# Reshaping a nanobody against a Sel1 repeat protein

A glycine in the middle of a helix was the most distinctive residue of this site, a gap in the side chains between a phenylalanine and a glutamine. It belonged to the target, a Sel1 repeat family protein from Halomonas.

Target sequence, possibly one domain of the protein: MHLFNKNLNAIILTALVAVAPQASAMASEDQTRIAQDIIRTLDAYAVYKMGQYDRAFGQYLDLAEDGSVQGMLNVANMYSTGKGIEQSDGKALNWYKKAAEAGNRLAMQQVANAYRQGNGVKKDMKRAEDWERRAQAVD

Starting nanobody: QVQLQESGGGLVQPGGSLRLSCAASGSTVSRYSMGWYRQPPGKQREWVATIYRRGVTAYADSVKGRFAISRDNAKNTVYLQMNDLKPEDTAVYYCNADLYISNSWGQGTQVTVSS

Predicted structure:
Amino acid sequence: MHLFNKNLNAIILTALVAVAPQASAMASEDQTRIAQDIIRTLDAYAVYKMGQYDRAFGQYLDLAEDGSVQGMLNVANMYSTGKGIEQSDGKALNWYKKAAEAGNRLAMQQVANAYRQGNGVKKDMKRAEDWERRAQAVD
Amino acid sequence: QVQLQESGGGLVQPGGSLRLSCAASGSTVSRYSMGWYRQPPGKQREWVATIYRRGVTAYADSVKGRFAISRDNAKNTVYLQMNDLKPEDTAVYYCNADLYISNSWGQGTQVTVSS
């Protein structure tokens, strides 16, 4: 399942909430930044679909460093799969943790799975269960 | 606003090398994703290479292994080292500074690969 599509929907919903209650207001810096992040994410996804994985990785890394949760998820997934960058479960987990700490449910599930399986971290079933409970509470 | 000036283009024989330079002013290159694009005769502009803010590099398949992008922050300059040049590398080469919706372009420098 493409993380890109799930986070695009979340970004759109956030933008609609911010824009709709303030329909008379001009675009705020936050609304403009959200729109820019959506455009950048779509551009990076197009690059990914063309198979230019190292380029897409660089674009997602810039997004992640700018605070984009979708960027963090995509960087983590590309580390996990070795697309566009040397495969690393440890680096993937670090990025999933950042996205999880920002409240992303999918990222929390990935962190839980990493602790459950020992992927990039020592196996720890207690922490895995804690993260899974947090993920179920997001809804 | 960043201003960009390319240099280093010219005429070269197949198999030869050139180094393009992109000198920046008005801002620092390290704040941007810096890229090279090229427009072959009668064709659309195409992406060649990018160096991202954290130093990650990416290349178009057609130039991988032959071209190298680099950045010198002290000189505020980005380079494109082009080795093993082929006739299909003939194009106007443009430098680009990308800060999401703010794109700046140079004027371009002609590279011609012909025997």

Residues are numbered sequentially along each chain, not by an antibody scheme. All structures and binding effects were computed, and would need confirming by experiment.

## Design 1: R53Y

Given R53Y in the binder's CDR2, the model expected weaker binding than at the start. The swap traded a positive charge for an aromatic ring, but neither version could be placed reliably on the target, so no contact explained the loss.

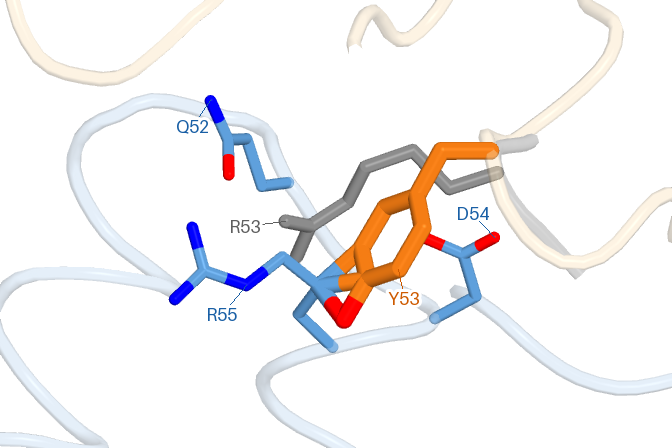
R53Y near target Q52, D54 and R55, with the old binder laid onto the new pose, the old side chain gray, the new one orange and target residues blue. In every panel, a dashed line is a polar contact in that particular model; a bond that most other predictions lack is treated as absent in the text.

## Design 2: Y100F

Y100F, in CDR3 of the starting nanobody, was expected to weaken binding. It kept the ring and removed the hydroxyl. The binding geometry remained uncertain, leaving the cause open.

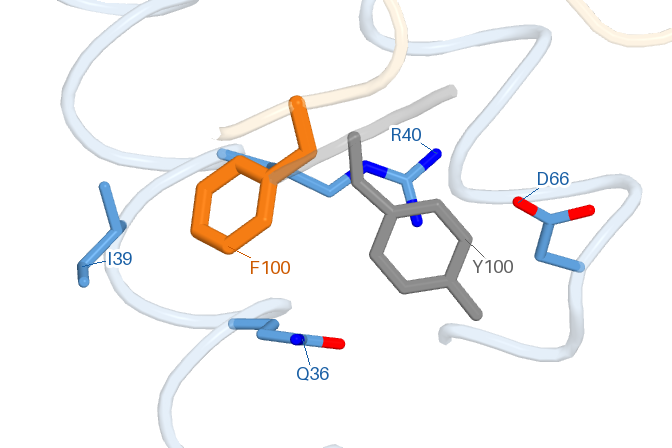
Y100F with target Q36, I39, R40 and D66.

## Design 3: R53K

R53K came out as a predicted step back from the start. Lysine preserved the charge while giving up arginine's broad guanidinium group, but without a dependable pose the loss could not be traced to any interaction.

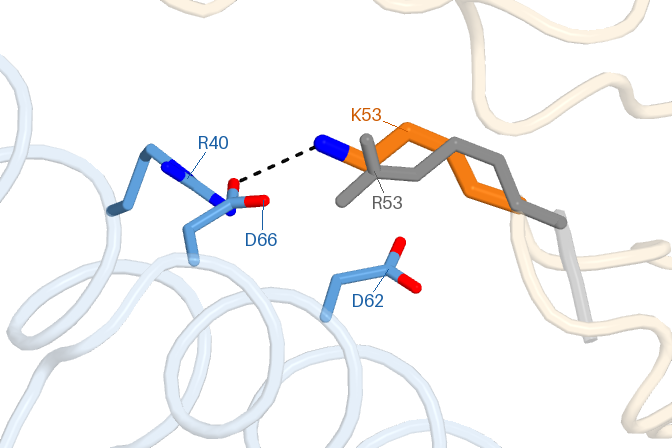
R53K with target R40, D62 and D66.

## Design 4: S33N

Compared with the start, the binder carrying S33N in CDR1 lost predicted affinity. An amide replaced a small hydroxyl, and again the complex was too uncertain to interpret. The starting nanobody remained the best design so far.

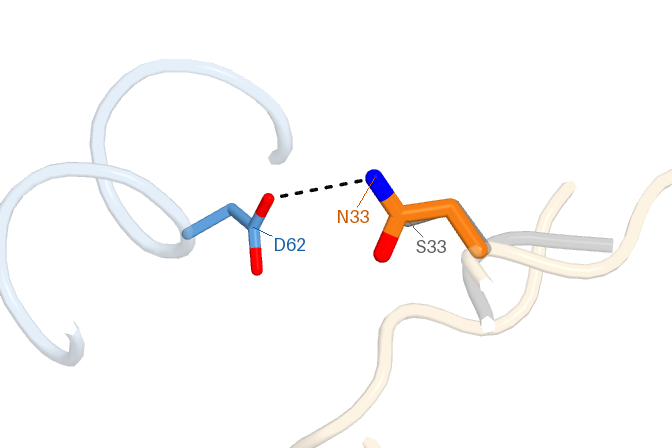
S33N with target D62.

## Design 5: Y100N

For Y100N, the prediction was far better binding. The nanobody now took up a well-defined position, with N100 hydrogen-bonded to target R40. An amide oxygen is a good acceptor for arginine, and that pairing plausibly helped to seat CDR3. The swap was carried forward.

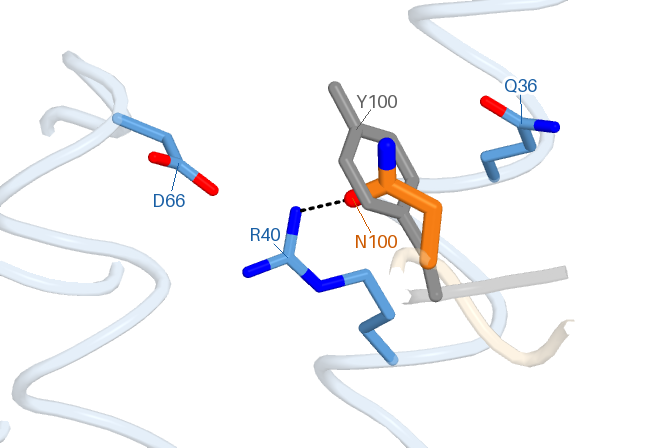
Y100N with target Q36, R40 and D66.

## Design 6: N100T

With N100T, the model expected much weaker binding than for the best design so far. Asparagine had bonded to target R40, whereas threonine left the binder without a convincing placement. Polarity alone was apparently not enough, perhaps because this shorter, branched side chain could not reach in the same way.

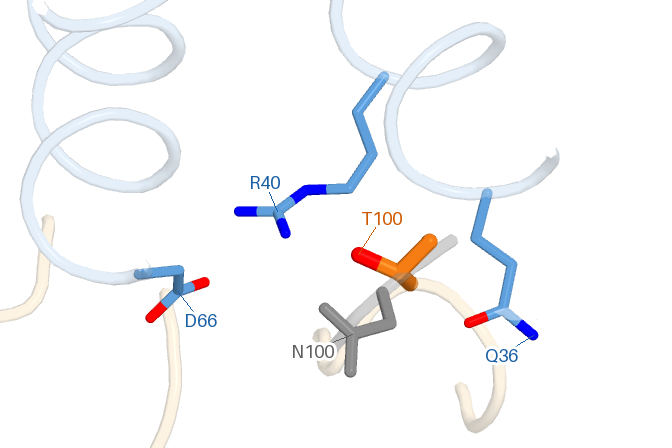
N100T with target Q36, R40 and D66.

## Design 7: Y52W

Y52W in CDR2 was expected to weaken binding severely. The tyrosine had lain against target R55, G58, Q59 and D62 and hydrogen-bonded to the backbone of R55. With tryptophan, no reliable complex emerged. The gap at G58 probably let a ring sit close to the helix, but the larger indole may have fitted poorly, and it lacked the hydroxyl.

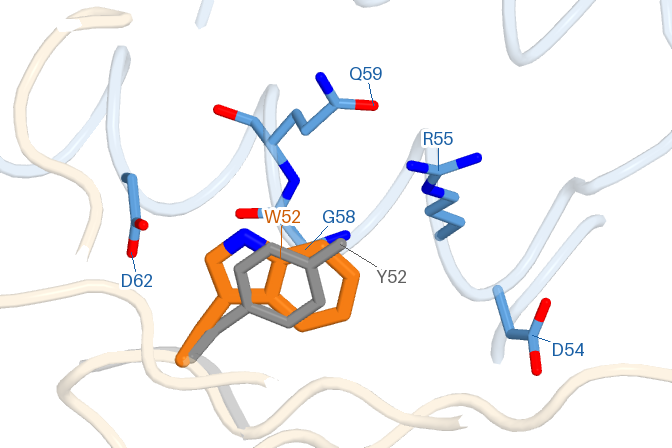
Y52W laid onto the earlier pose, with target D54, R55, G58, Q59 and D62.

## Design 8: A58R

A58R in CDR2 came out about level with the best design so far in predicted binding. Alanine had rested against target D54 and R55. In a different pose, arginine hydrogen-bonded to the backbone of target G67 and touched A102. The tie therefore did not show that arginine fitted the original site, and alanine stayed.

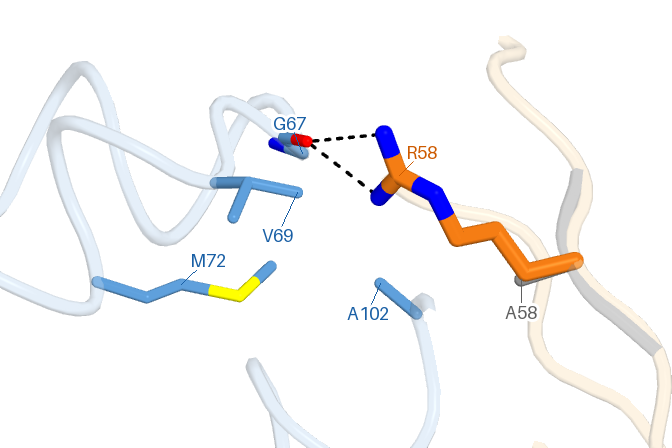
A58R with target G67, V69, M72 and A102, the old binder laid onto the new pose.

## Design 9: Y52R

Relative to the best design so far, the binder carrying Y52R showed a large loss of computed affinity. Tyrosine's fit along the target helix and its bond to the R55 backbone gave way to an unresolved pose. Taken with tryptophan, this suggested that the position needed the phenol's particular shape and hydroxyl.

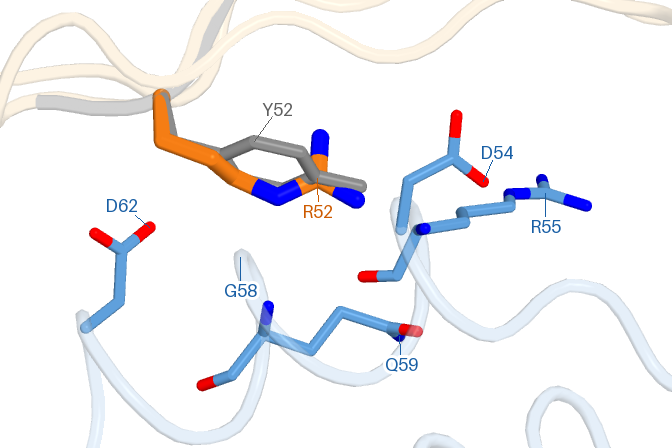
Y52R laid onto the earlier pose, with target D54, R55, G58, Q59 and D62.

## Design 10: V56F

The call on V56F in CDR2 was better predicted binding. Valine had contacted only target F57, while phenylalanine also reached D54, G58 and the loop residue I85. The ring probably covered a partly hydrophobic patch that valine was too small to span. V56F joined Y100N in the best design so far.

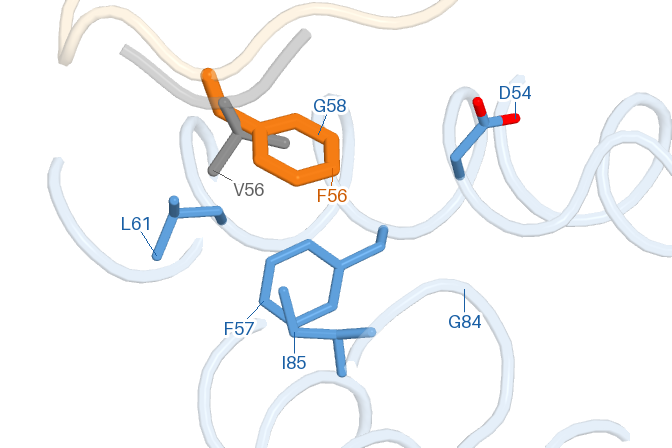
V56F with target D54, F57, G58, L61, G84 and I85.

## Design 11: R54S

Given R54S in CDR2, the model expected improved binding. Arginine had formed a salt bridge with target E65. Serine instead sat against target L61 and hydrogen-bonded through its backbone to D62.

Neighbouring contacts shifted too. Binder R53 now used its own backbone to bond to target D62, replacing a bond to that residue's backbone, and binder S33 lost its hydrogen bond to D62. The small side chain may have let the loop settle more favorably on the helix, outweighing the lost salt bridge. R54S was kept alongside V56F and Y100N.

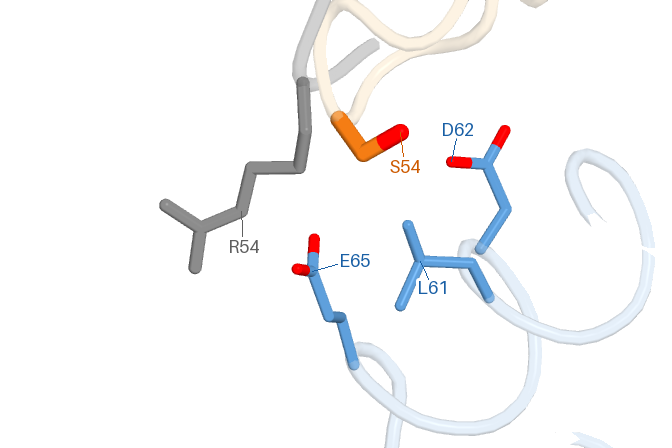
R54S with target L61, D62 and E65.

## Design 12: L99V

L99V in CDR3 was expected to leave binding about as it was. Neither leucine nor valine made lasting contact with the target, consistent with a position that contributed little directly. Leucine was retained.

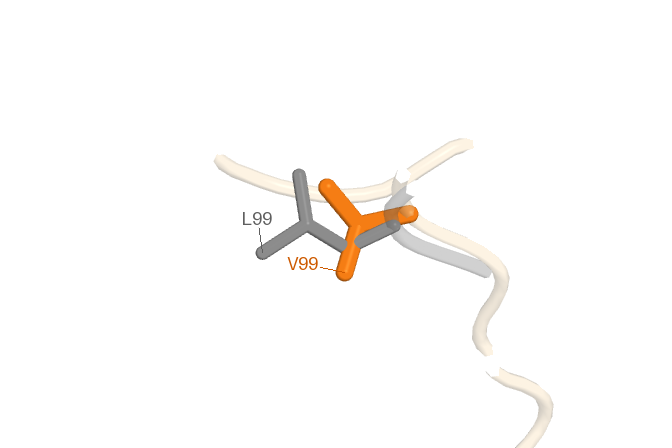
L99V, with no target residue close enough to be drawn.

## Design 13: R53H

R53H was a predicted regression from the best design so far. Arginine had lain against target D62 and formed salt bridges with D62 and D66, despite the nearby positive charge of target R40. Histidine kept only the backbone hydrogen bond to D62. Shorter and mostly neutral, it was probably a poor partner for these acids.

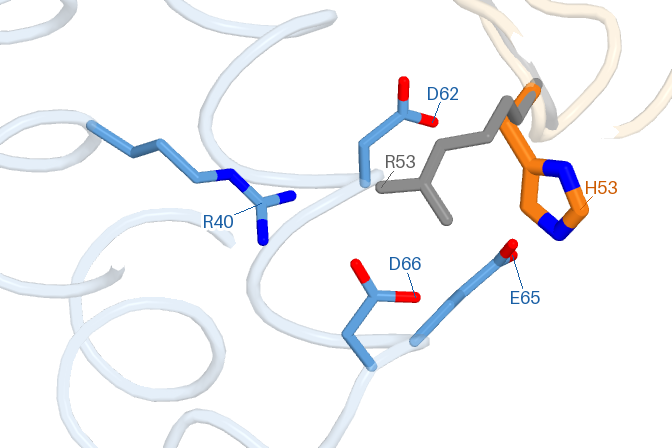
R53H with target R40, D62, E65 and D66.

## Design 14: N100Y

Against the best design so far, the binder carrying the reversion N100Y lost modelled affinity. Asparagine had touched target Q36 and hydrogen-bonded to R40, whereas tyrosine merely leaned on R40. That supported a role for the hydrogen bond. Unlike the starting nanobody, this one held a defined pose with tyrosine, presumably helped by R54S/V56F.

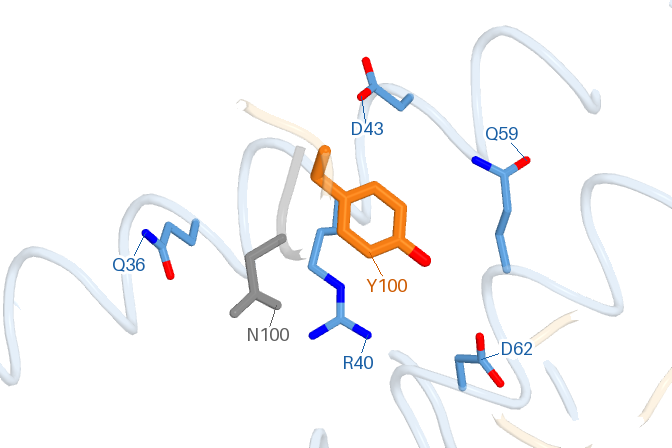
N100Y with target Q36, R40, D43, Q59 and D62.

## Design 15: F56D

For F56D, the computed verdict was far worse binding. Phenylalanine had covered target D54, F57, G58 and I85, and with aspartate the binder could no longer be positioned with any certainty. A carboxylate would offer little to the hydrophobic residues and might be repelled by target D54.

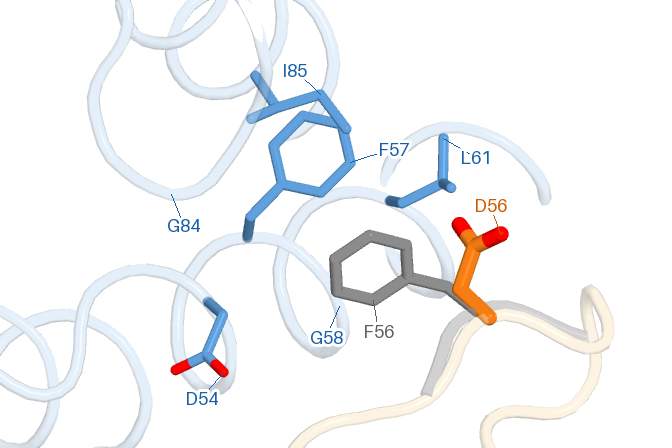
F56D laid onto the earlier pose, with target D54, F57, G58, L61, G84 and I85.

## Design 16: R53S

With R53S, the model expected greatly diminished binding. Serine kept the backbone hydrogen bond to target D62 and bonded to it through its hydroxyl as well, but the salt bridges to D62 and D66 were gone. Binder W47 also lost contact with target Q52. A short, neutral donor apparently could not replace arginine's reach and charge.

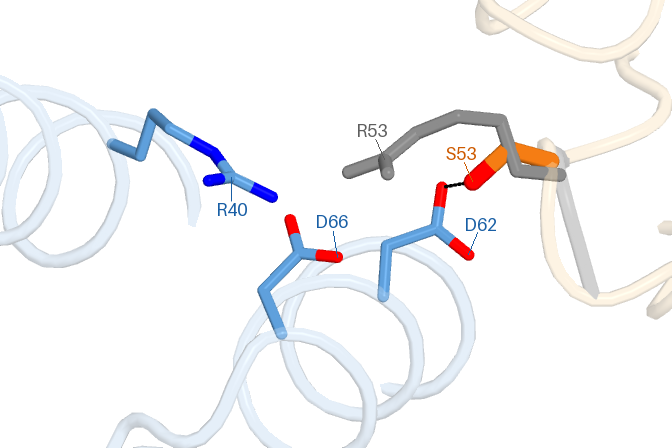
R53S with target R40, D62 and D66.

## Design 17: N100D

N100D was expected to weaken binding. Asparagine's contacts with target Q36 and R40 disappeared, aspartate found no steady partner, and binder W47 lost its contact with target Q52. An acid might have seemed a natural match for R40, and the contacts did not explain why that pair failed to form.

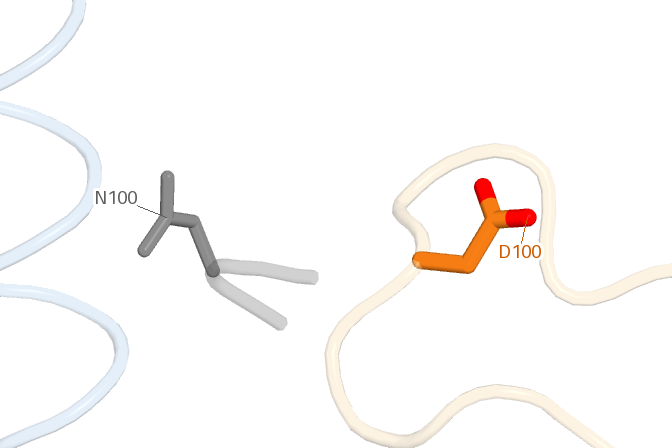
N100D, with the old binder laid onto the new pose and no target residue close enough to be drawn.

## Design 18: A58S

A58S fell behind the best design so far in predicted binding. Serine touched target D54 and R55 just as alanine had, so the contacts offered no explanation. One possibility was the cost of partly burying a hydroxyl without a hydrogen-bond partner.

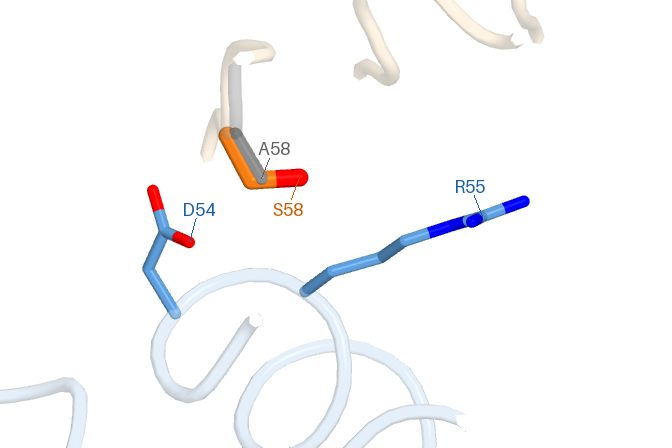
A58S with target D54 and R55.

## The final design: R54S/V56F/Y100N

The best design overall carried R54S/V56F/Y100N. It was predicted to bind far better than the start, with a confidently modelled interface.

Final sequence: QVQLQESGGGLVQPGGSLRLSCAASGSTVSRYSMGWYRQPPGKQREWVATIYRSGFTAYADSVKGRFAISRDNAKNTVYLQMNDLKPEDTAVYYCNADLNISNSWGQGTQVTVSS

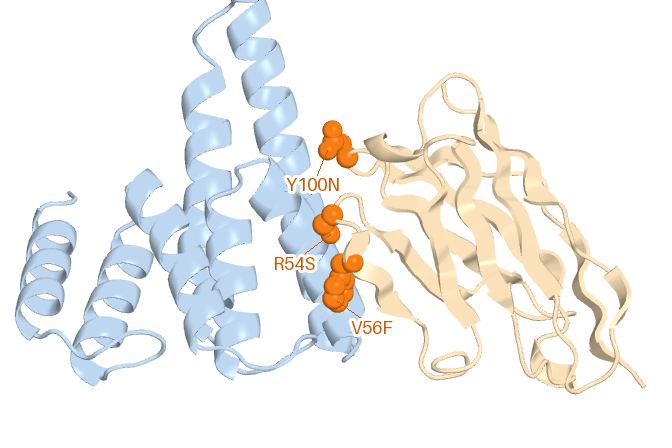
The final complex, with the target pale blue, the binder pale orange and the side chains changed by R54S/V56F/Y100N as orange spheres.

## What this target wants from a binder

CDR2 carried most of the modelled interface. The predictions favored tyrosine at binder position 52, lying over target G58 and bonding to the R55 backbone, and arginine at 53, pairing with target D62 and D66. They preferred a small serine to arginine at 54, beside target L61, and a hydrophobic ring at 56, against target F57 and I85. Alanine suited binder position 58 in this pose.

In CDR3, they favored asparagine's neutral amide at 100, hydrogen-bonded to target R40, while binder I101 rested against target I39 and R40. The framework contributed too: Y37 hydrogen-bonded to target R55, W47 lay against target Q52 and R55, and K64 formed a salt bridge with target D54. I101 and these framework residues were never varied, so their preferences remained untested.

The predictions argued most strongly against tryptophan or arginine at binder position 52, serine at 53, aspartate at 56 and threonine at 100. Histidine at 53, serine at 58 and tyrosine or aspartate at 100 were also disfavored. Matching charges was not a sufficient guide: it appeared to pay at binder position 53, but at 54 and 100 the predictions favored neutral residues that fitted the local geometry.